# Nanobody substitutions against a LiaF-like protein

The target is a cell wall-active antibiotics response LiaF-like C-terminal domain-containing protein from Mucilaginibacter.

Target sequence: MINTAIPFAANPTDSIDSNTVFGEVRKIIISKDFKGGKINNVFGKTELDFTNADIHGLAVLDISETFGETIIIVPEDWRVETDQTLIMATYEDNRQAGAQNINHNKVLIITGCSIFASIKVVRRQY

Starting nanobody, numbered sequentially along the chain: DVQLVESGGGLVQPGGSLRLSCAASESISQNDHSAWYRQGPGEQRELVAVISGIHRDYYADSVKGRFTISRDNAKNMVYLLMSNLRPEDTAVYYCNRQNTGPWGQGTQVTVSS

The two are predicted to dock like this:
Amino acid sequence: MINTAIPFAANPTDSIDSNTVFGEVRKIIISKDFKGGKINNVFGKTELDFTNADIHGLAVLDISETFGETIIIVPEDWRVETDQTLIMATYEDNRQAGAQNINHNKVLIITGCSIFASIKVVRRQY
Amino acid sequence: DVQLVESGGGLVQPGGSLRLSCAASESISQNDHSAWYRQGPGEQRELVAVISGIHRDYYADSVKGRFTISRDNAKNMVYLLMSNLRPEDTAVYYCNRQNTGPWGQGTQVTVSS
């Protein structure tokens, strides 16, 4: 290992930079002040688990995806919006009907471009 | 990195209006997200409004219908028009682009009779 894991992992957890080419990647985000980041997914499956994370204001997640699938698991009170460019691609938010306990100081904006790909926003269930 | 300078704050009476300005040192892309935050005395910084050039604007519930965020890309400016101001709107107001870079000094808004 060319670097120490524990001190640097705590600070870099406020942002992510993930590149997936073939295969599956699961990242568990535990930042209590998540700032966003960039995801590149080509011929792969990426799962981002924000169940134990938090946002104080705005986080912007820039996802570039080609022939892939990205699943984003968020707490129920996050406001999630997208301005992704979709080319033969889908974006779904399957969390709930009727957003009653949305905290508008916890905003995640998903931007970027998806081509022949999918993005799904879900809530982790028991 | 983009430098952001807030201005336009001041002392106003309840029910009054102010327009805050945020000057950017670089061009603002229509896909860039710009936001206004505020921090009242003894409070955490809170998101007030968000704008991108191609998406609908977002507002905190406490300011919806009273505040309007806008931008002028030719002038590299982001604005916050505050109407029907209340004492609880008293705070230091900050702008930020995509929630990146350092925070500025902000501009103080004080709503008091």
């Amino acid at each position: 290992m060319i670097n120490t894991a524990i001190p640097f992992a705590a600070n870099p957890t406020d942002s992510i930079d993930s590149n997936t080419v073939f295969g599956e990647v699961r990242k568990i985000i535990i930042s209590k002040d998540f700032k966003g980041g960039k995801i590149n997914n080509v011929f792969g499956k990426t799962e981002l688990d924000f169940t134990n994370a938090d946002i104080h204001g705005l986080a912007v997640l820039d996802i570039s995806e080609t022939f892939g699938e990205t699943i984003i698991i968020v707490p129920e009170d996050w406001r999630v919006e997208t301005d992704q460019t979709l080319i033969m691609a889908t974006y779904e938010d399957n969390r709930q009907a009727g957003a009653q306990n949305i905290n508008h100081n916890k905003v995640l904006i998903i931007t970027g471009c998806s081509i022949f790909a999918s993005i799904k926003v879900v809530r982790r269930q028991y | 990195d983009v430098q952001l300078v807030e201005s336009g704050g001041g002392l106003v009476q309840p029910g009054g209006s102010l327009r805050l300005s945020c000057a950017a040192s670089e061009s603002i892309s229509q896909n860039d997200h710009s936001a206004w935050y505020r921090q009242g005395p003894g409070e955490q910084r809170e998101l007030v409004a968000v704008i991108s050039g191609i998406h609908r604007d977002y507002y905190a519930d406490s300011v919806k219908g009273r505040f309007t965020i806008s931008r002028d890309n030719a002038k590299n400016m982001v604005y916050l028009l505050m109407s029907n101001l209340r004492p609880e709107d008293t705070a230091v107001y900050y702008c930020n682009r995509q929630n990146t870079g350092p925070w500025g000094q902000g501009t103080q808004v004080t709503v008091s009779s």

All structures and binding effects described here are computed predictions, and none has been measured.

## Across the CDR loops

What does Y59L, in the binder's CDR2, do to the starting design?

Prediction: The variant outperforms the start in silico and becomes the template for further substitutions. Y59 only grazes target R79, and leucine makes no lasting contact, so the contacts do not explain the gain.

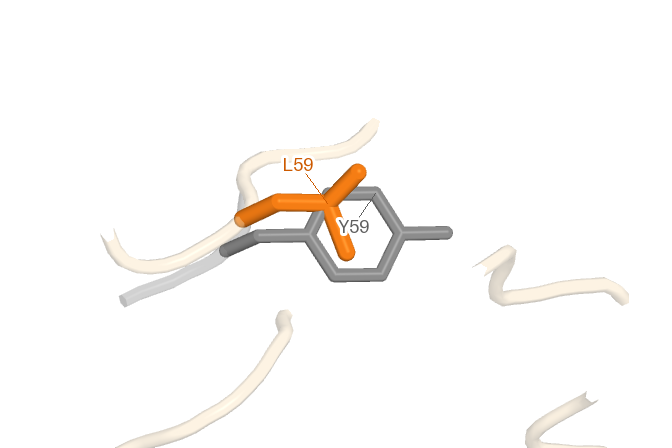
Binder Y59L has no target residue close enough to draw; close-ups show old side chains in gray, new ones in orange and target residues in blue. Dashes in these pictures mark polar contacts in a single prediction; the text counts only contacts that most of the models share.

How does N99M, in the binder's CDR3, compare with the template?

Prediction: It is expected to reduce affinity sharply. In the template, N99 hydrogen-bonds to the backbone of target K35, whereas the variant cannot be placed reliably on the target. Methionine lacks asparagine's amide, which suggests that polar bonding matters here.

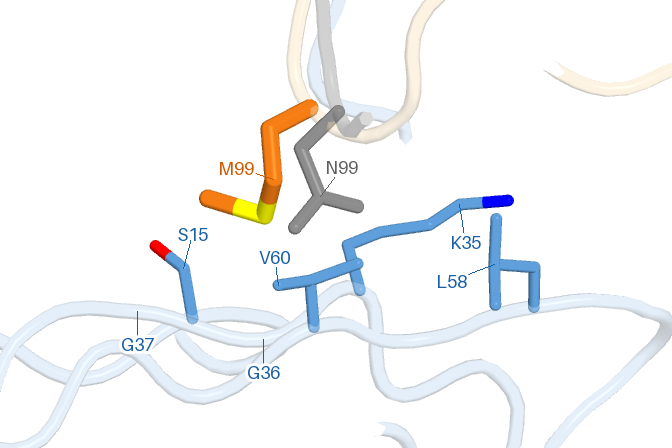
Binder N99M is shown with target S15, K35, G36, G37, L58 and V60.

What follows from S29A+I54S+R56F, spanning the binder's CDR1 and CDR2?

Prediction: The combination is predicted to boost binding and becomes the template. Position 29 stays out of contact, and position 54 still just brushes target D83. R56 has no stable partner, but F56 lies against target E81, D83 and I109. Binder V50 also reaches target I109 as binder Y58 leaves it, and binder D61 gains a salt bridge to target R79. The new ring is a plausible contributor, though the three substitutions are not tested separately.

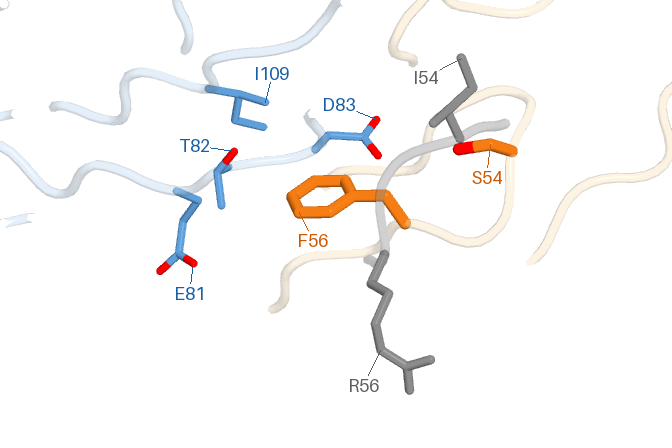
Binder R56F and I54S appear with target E81, T82, D83 and I109, the old binder overlaid on the new pose.

What is the effect of N31V in the binder's CDR1?

Prediction: The variant is predicted to bind worse. N31 lightly touches target D62, and valine loses that contact. Binder S54 gains a hydrogen bond to target D83, so these small, opposing changes offer no clear explanation.

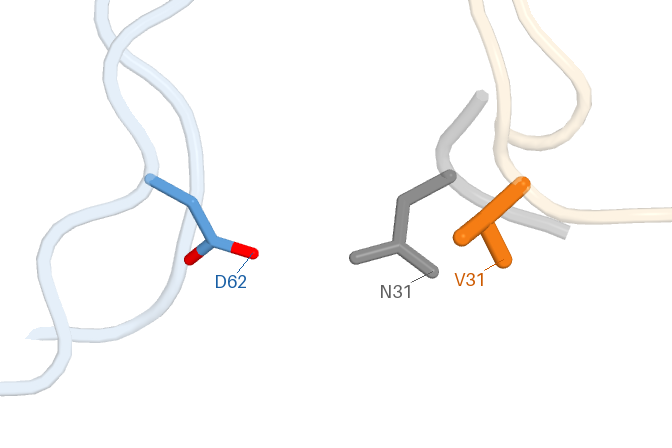
Binder N31V is shown with target D62.

## CDR2 and the surrounding binding face

What happens with Y58A in the binder's CDR2?

Prediction: It is predicted to impair binding severely. Y58 rests against target R79, E81 and V107, while alanine reaches only R79. The binder shifts, and its D57 backbone gains a hydrogen bond to target R79. However, binder H33 leaves target T111, binder Y37 loses its bond to the target L58 backbone, and the binder R45 backbone loses its bond to target N105. The tyrosine ring probably helps seat the whole binding face.

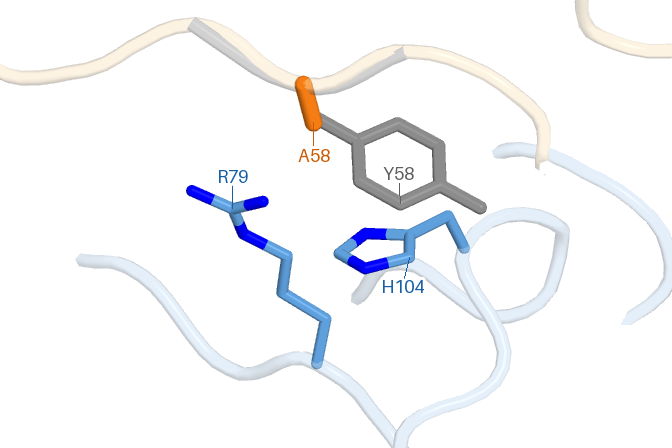
Binder Y58A appears with target R79 and H104, the old binder overlaid on the new pose.

How does H33Y+F56H+N99H, touching all three binder CDRs, fare?

Prediction: It underperforms the template in silico. Y33 keeps the histidine's contacts with target V60, I109 and T111 and its hydrogen bond to target D83, now also packing against D83. Binder H56 touches and hydrogen-bonds to D83 but gives up target E81 and I109. Binder H99 loses the asparagine's faint contacts with target K35, H56 and L58. Binder V50 also leaves target I109, and binder D61 loses its salt bridge. Reduced nonpolar coverage may contribute, but no single substitution can be blamed.

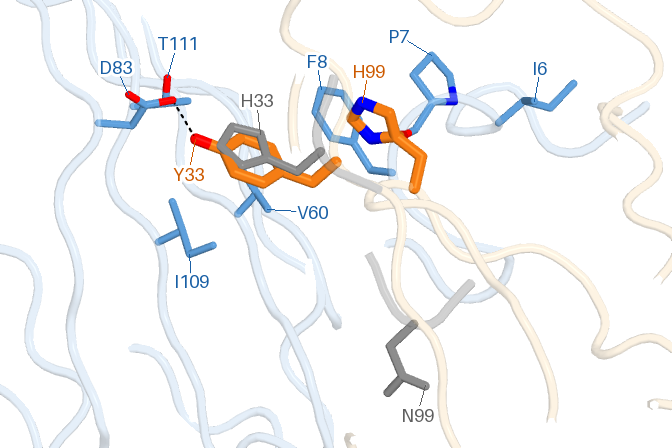
Binder H33Y and N99H are shown with target I6, P7, F8, V60, D83, I109 and T111.

What does V50L+F56L do in the binder's CDR2?

Prediction: The pair is expected to reduce affinity greatly. In the template, V50 sits against target L58 and I109, and F56 covers target E81, D83 and I109. The variant has no dependable bound arrangement. Crowding at 50 or loss of the flat ring at 56 could be responsible.

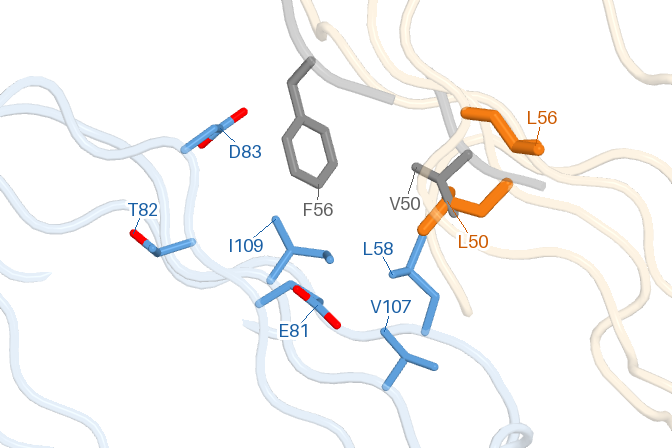
Binder V50L and F56L are shown with target L58, E81, T82, D83, V107 and I109.

What about binder F56V alone?

Prediction: This variant is predicted to bind far worse. The phenylalanine spans target E81, D83 and I109, but with valine the model settles on no trustworthy complex. Being nonpolar is apparently not enough: a short, branched side chain probably cannot cover the same surface.

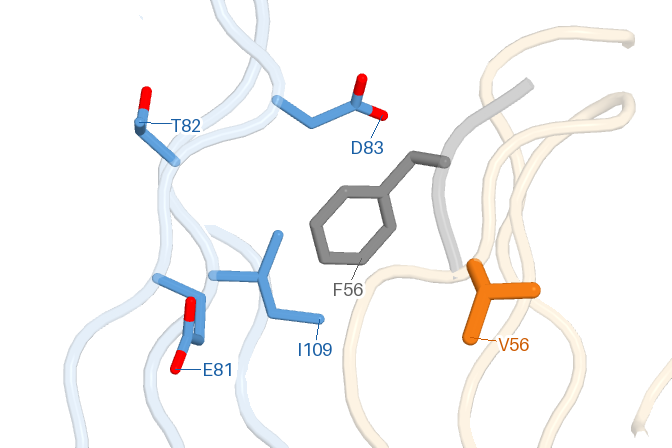
Binder F56V appears with target E81, T82, D83 and I109, the variant overlaid on the earlier design's pose.

What comes of reversing a charge in the binder's CDR2 with D57R?

Prediction: D57R is expected to enhance affinity and joins the template. Neither side chain holds a contact with the target. Binder S54 gains a hydrogen bond to target D83, but it also does so with N31V, so that bond alone is an insufficient explanation. Positive charge may suit the region around acidic target E81 and D83, though no direct pairing appears.

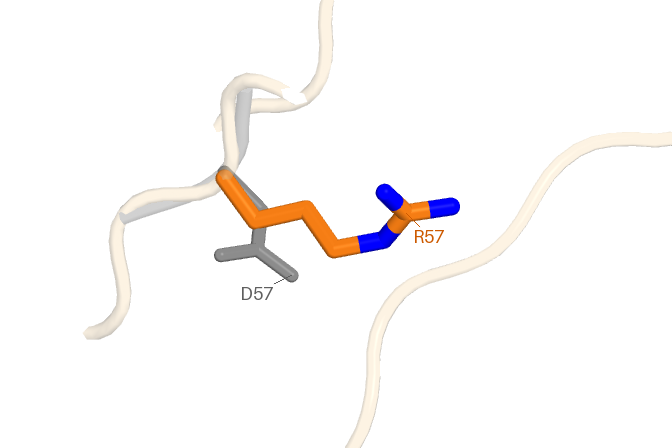
Binder D57R is shown, with no target residue near enough to draw.

## CDR1 and CDR2

How does A35V, in the binder's CDR1, affect the complex?

Prediction: It is predicted to diminish binding. Alanine only skims target L58, whereas valine presses against it, and binder F56 loses a contact it now makes with target T82. The added bulk may disturb the fit elsewhere, so closer local packing need not help.

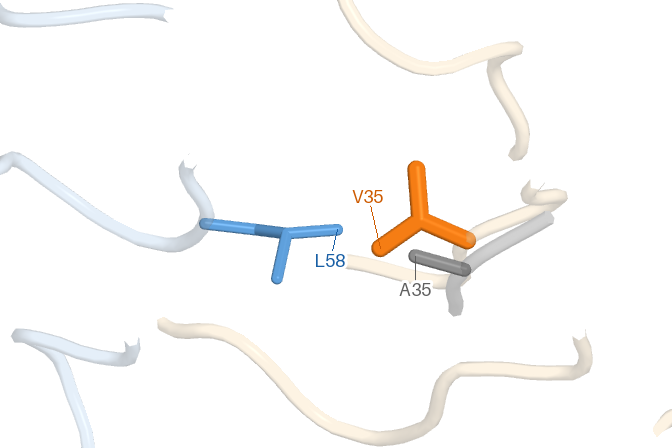
Binder A35V is shown with target L58.

What results from D32R+H33L+L59Y in the binder's CDR1 and CDR2?

Prediction: The variant underperforms by a wide margin in silico. Positions 32 and 59 are out of contact before and after. L33 keeps target V60 and I109 but loses target T111 and the hydrogen bond to target D83, which leucine's side chain cannot form. Binder Y58 also leaves target E81. The lost bond is a likely factor, although this variant also undoes the favorable Y59L.

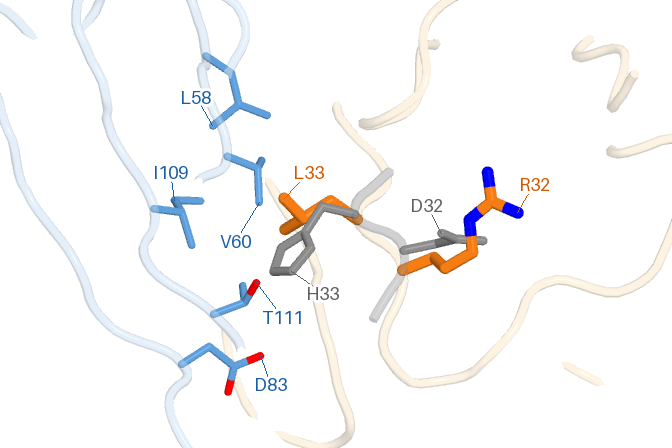
Binder H33L and D32R are shown with target L58, V60, D83, I109 and T111.

What does Y58E do in the binder's CDR2?

Prediction: It is predicted to diminish binding markedly. Glutamate forms a salt bridge with target R79, replacing tyrosine's packing against target R79, E81 and V107. Binder H33 loses its bond to target D83, binder L47 leaves target L58, and binder F56 leaves target T82. Together with Y58A, this suggests that the ring's broad coverage is worth more than one charge pair.

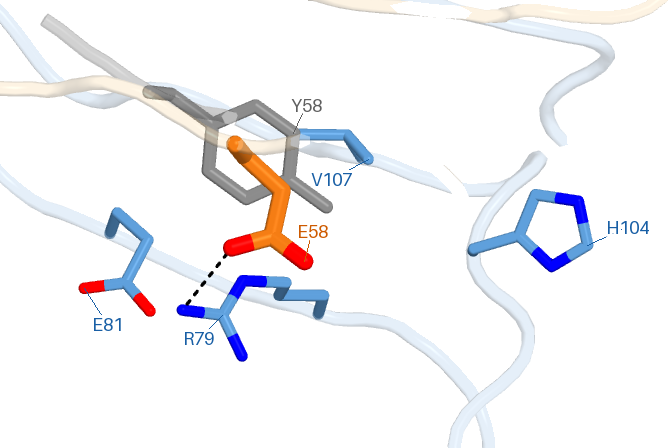
Binder Y58E is shown with target R79, E81, H104 and V107.

How does binder F56K compare with the template?

Prediction: Lysine is predicted to impair binding. F56 covers target E81, T82, D83 and I109, while K56 touches only D83, without a salt bridge. Binder Y58 trades target R79 and V107 for target I109 and a hydrogen bond to the target T82 backbone. The binder L59 backbone bonds to target R79, and binder D61 loses its salt bridge there. Despite the nearby acids, position 56 seems to favor a ring over a flexible cation.

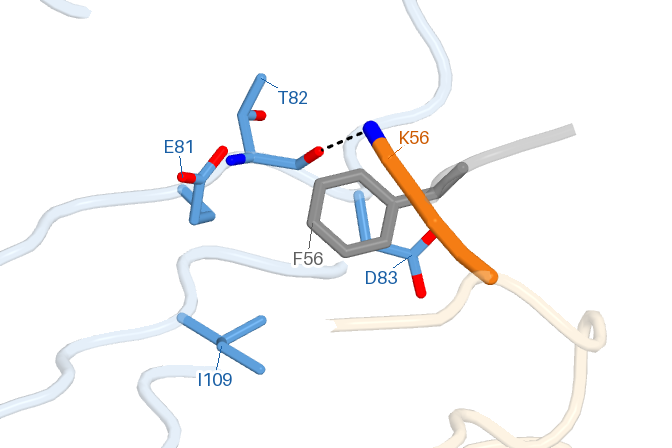
Binder F56K is shown with target E81, T82, D83 and I109.

What is the outcome of S54G+F56W in the binder's CDR2?

Prediction: The variant is predicted to bind worse. W56 retains target E81, D83 and I109, and exchanges packing against target T82 for a hydrogen bond to its backbone. Glycine removes the S54 hydrogen bond to target D83, and binder S52 loses its bond to D83 too. Those losses may outweigh the new bond, leaving tryptophan's own effect unresolved.

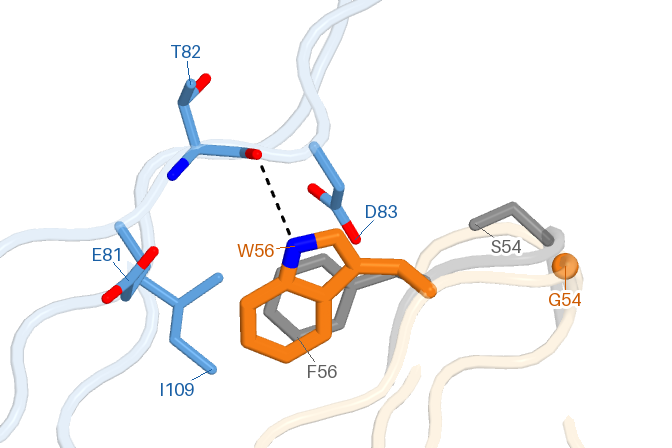
Binder F56W and S54G are shown with target E81, T82, D83 and I109.

What does D32N+S34M do in the binder's CDR1?

Prediction: The pair is predicted to improve binding and is carried into the template. Neither position maintains a target contact before or after, but the backbone of binder N99 gains a hydrogen bond to target K35. An indirect effect on loop shape is possible, and neither substitution can be credited alone.

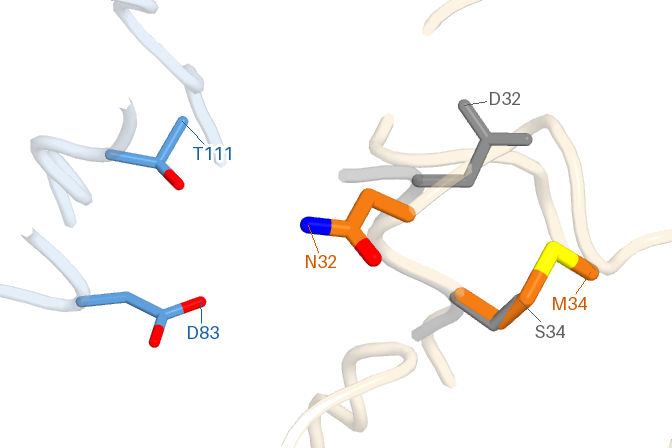
Binder D32N and S34M are shown with target D83 and T111.

## CDR3 and the other loops

How does G53N+N99L, in the binder's CDR2 and CDR3, fare?

Prediction: It is expected to reduce affinity. Position 53 stays clear of the target. In this template, N99 bonds through its backbone to target K35, hydrogen-bonds to the backbones of target H56 and L58, and nestles against L58. L99 merely rests against K35. The missing bonds are a plausible cause, though G53N may contribute.

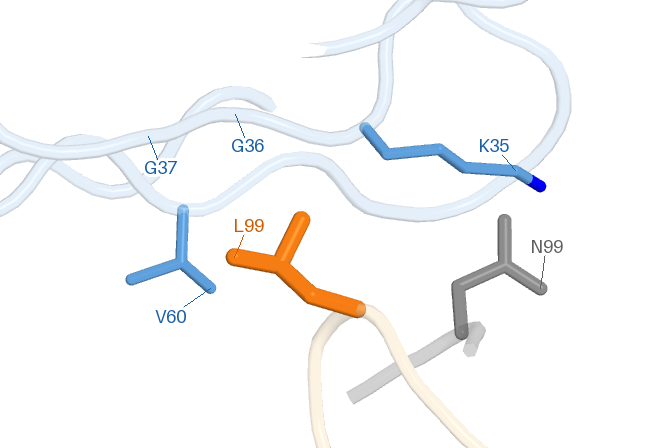
Binder N99L appears with target K35, G36, G37 and V60, the old binder overlaid on the new pose.

What happens with H33V+N99L in the binder's CDR1 and CDR3?

Prediction: This combination is predicted to bind much worse. V33 keeps only target V60, losing target I109, T111 and the hydrogen bond to D83. L99 touches target L58 but makes none of the asparagine's hydrogen bonds. Weakening two polar anchors at once may explain the size of the drop.

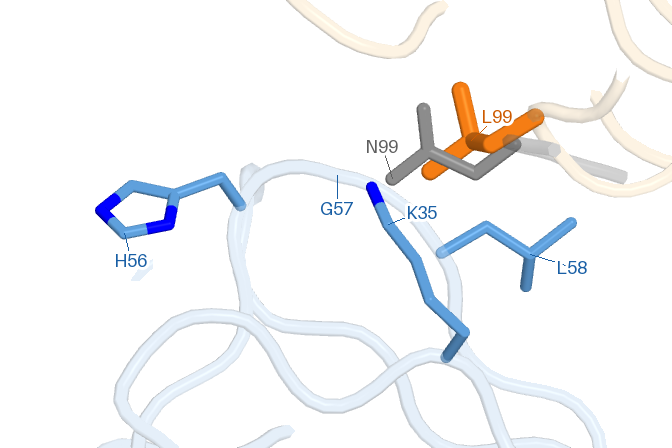
Binder N99L is shown with target K35, H56, G57 and L58.

What is the effect of binder N99D alone?

Prediction: N99D underperforms in silico. Aspartate has nearly the same shape as asparagine, yet holds none of its contacts with target K35, H56 and L58. Its charged side chain cannot donate hydrogen bonds to backbone carbonyls, suggesting that this site prefers the neutral amide.

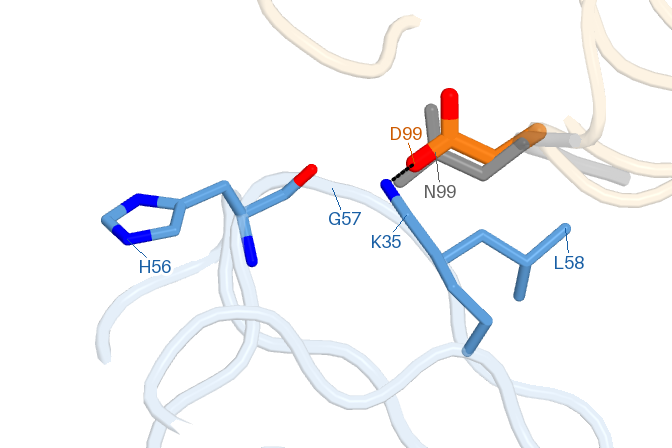
Binder N99D is shown with target K35, H56, G57 and L58.

What follows from Q30S+N99L in the binder's CDR1 and CDR3?

Prediction: The pair is predicted to diminish binding. Position 30 has no persistent target contact with either side chain. L99 leans on target K35 and loses the hydrogen bonds to target K35, H56 and L58. Leucine is never tested alone here, but the pattern agrees with N99M and N99D.

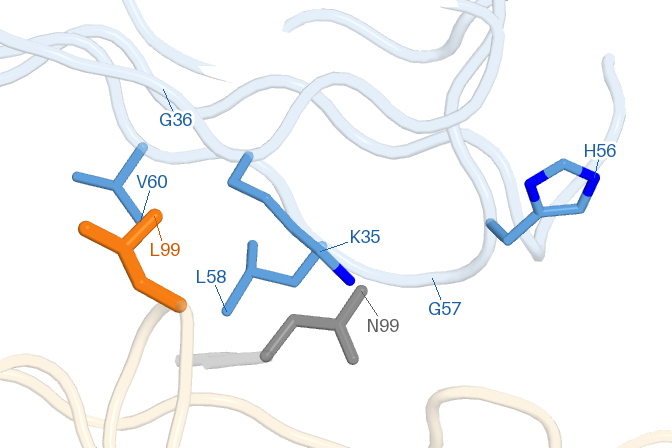
Binder N99L is shown with target K35, G36, H56, G57, L58 and V60.

## What the predictions favor against this target

The best design carries S29A+D32N+S34M+I54S+R56F+D57R+Y59L. It is predicted to bind far better than the start, with a confidently modelled interface.

Final nanobody: DVQLVESGGGLVQPGGSLRLSCAASESIAQNNHMAWYRQGPGEQRELVAVISGSHFRYLADSVKGRFTISRDNAKNMVYLLMSNLRPEDTAVYYCNRQNTGPWGQGTQVTVSS

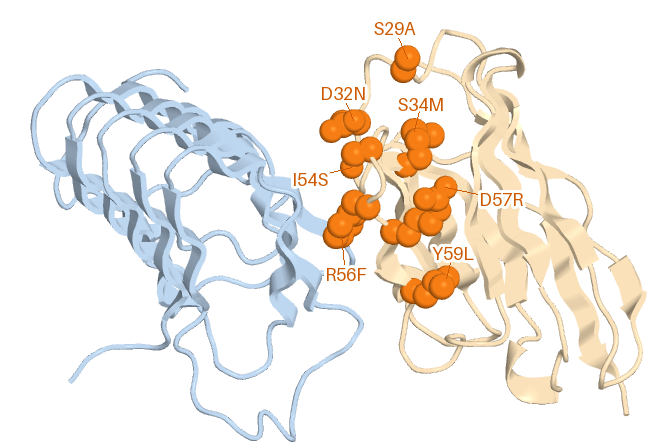
The final complex shows the target in pale blue and the binder in pale orange, with side chains that differ from the start as orange spheres.

The predictions favor two aromatic side chains in the binder's CDR2: F56 across target E81, T82, D83 and I109, and Y58 across target R79, E81 and V107. Beside them, binder H33 covers target V60, I109 and T111 and joins binder S52 and S54 in hydrogen-bonding to target D83. In CDR3, the neutral amide of binder N99 suits the target backbone at H56 and L58.

Nonpolar binder L47 and V50 meet target L58, with a small alanine favored nearby at binder position 35. Binder Y37 bonds to the target L58 backbone, the binder R45 and L47 backbones bond to target N105, and binder D61 pairs with target R79, though these framework positions are never varied. Binder R57 and L59 are favored without steady contacts of their own.

The predictions argue against removing the binder's rings at 56 or 58, replacing its N99, or adding bulk at 35. Aliphatic residues at binder position 33 also look unfavorable, though they appear only in combinations. A new salt bridge or hydrogen bond is not expected to help when it costs broad packing or existing polar anchors.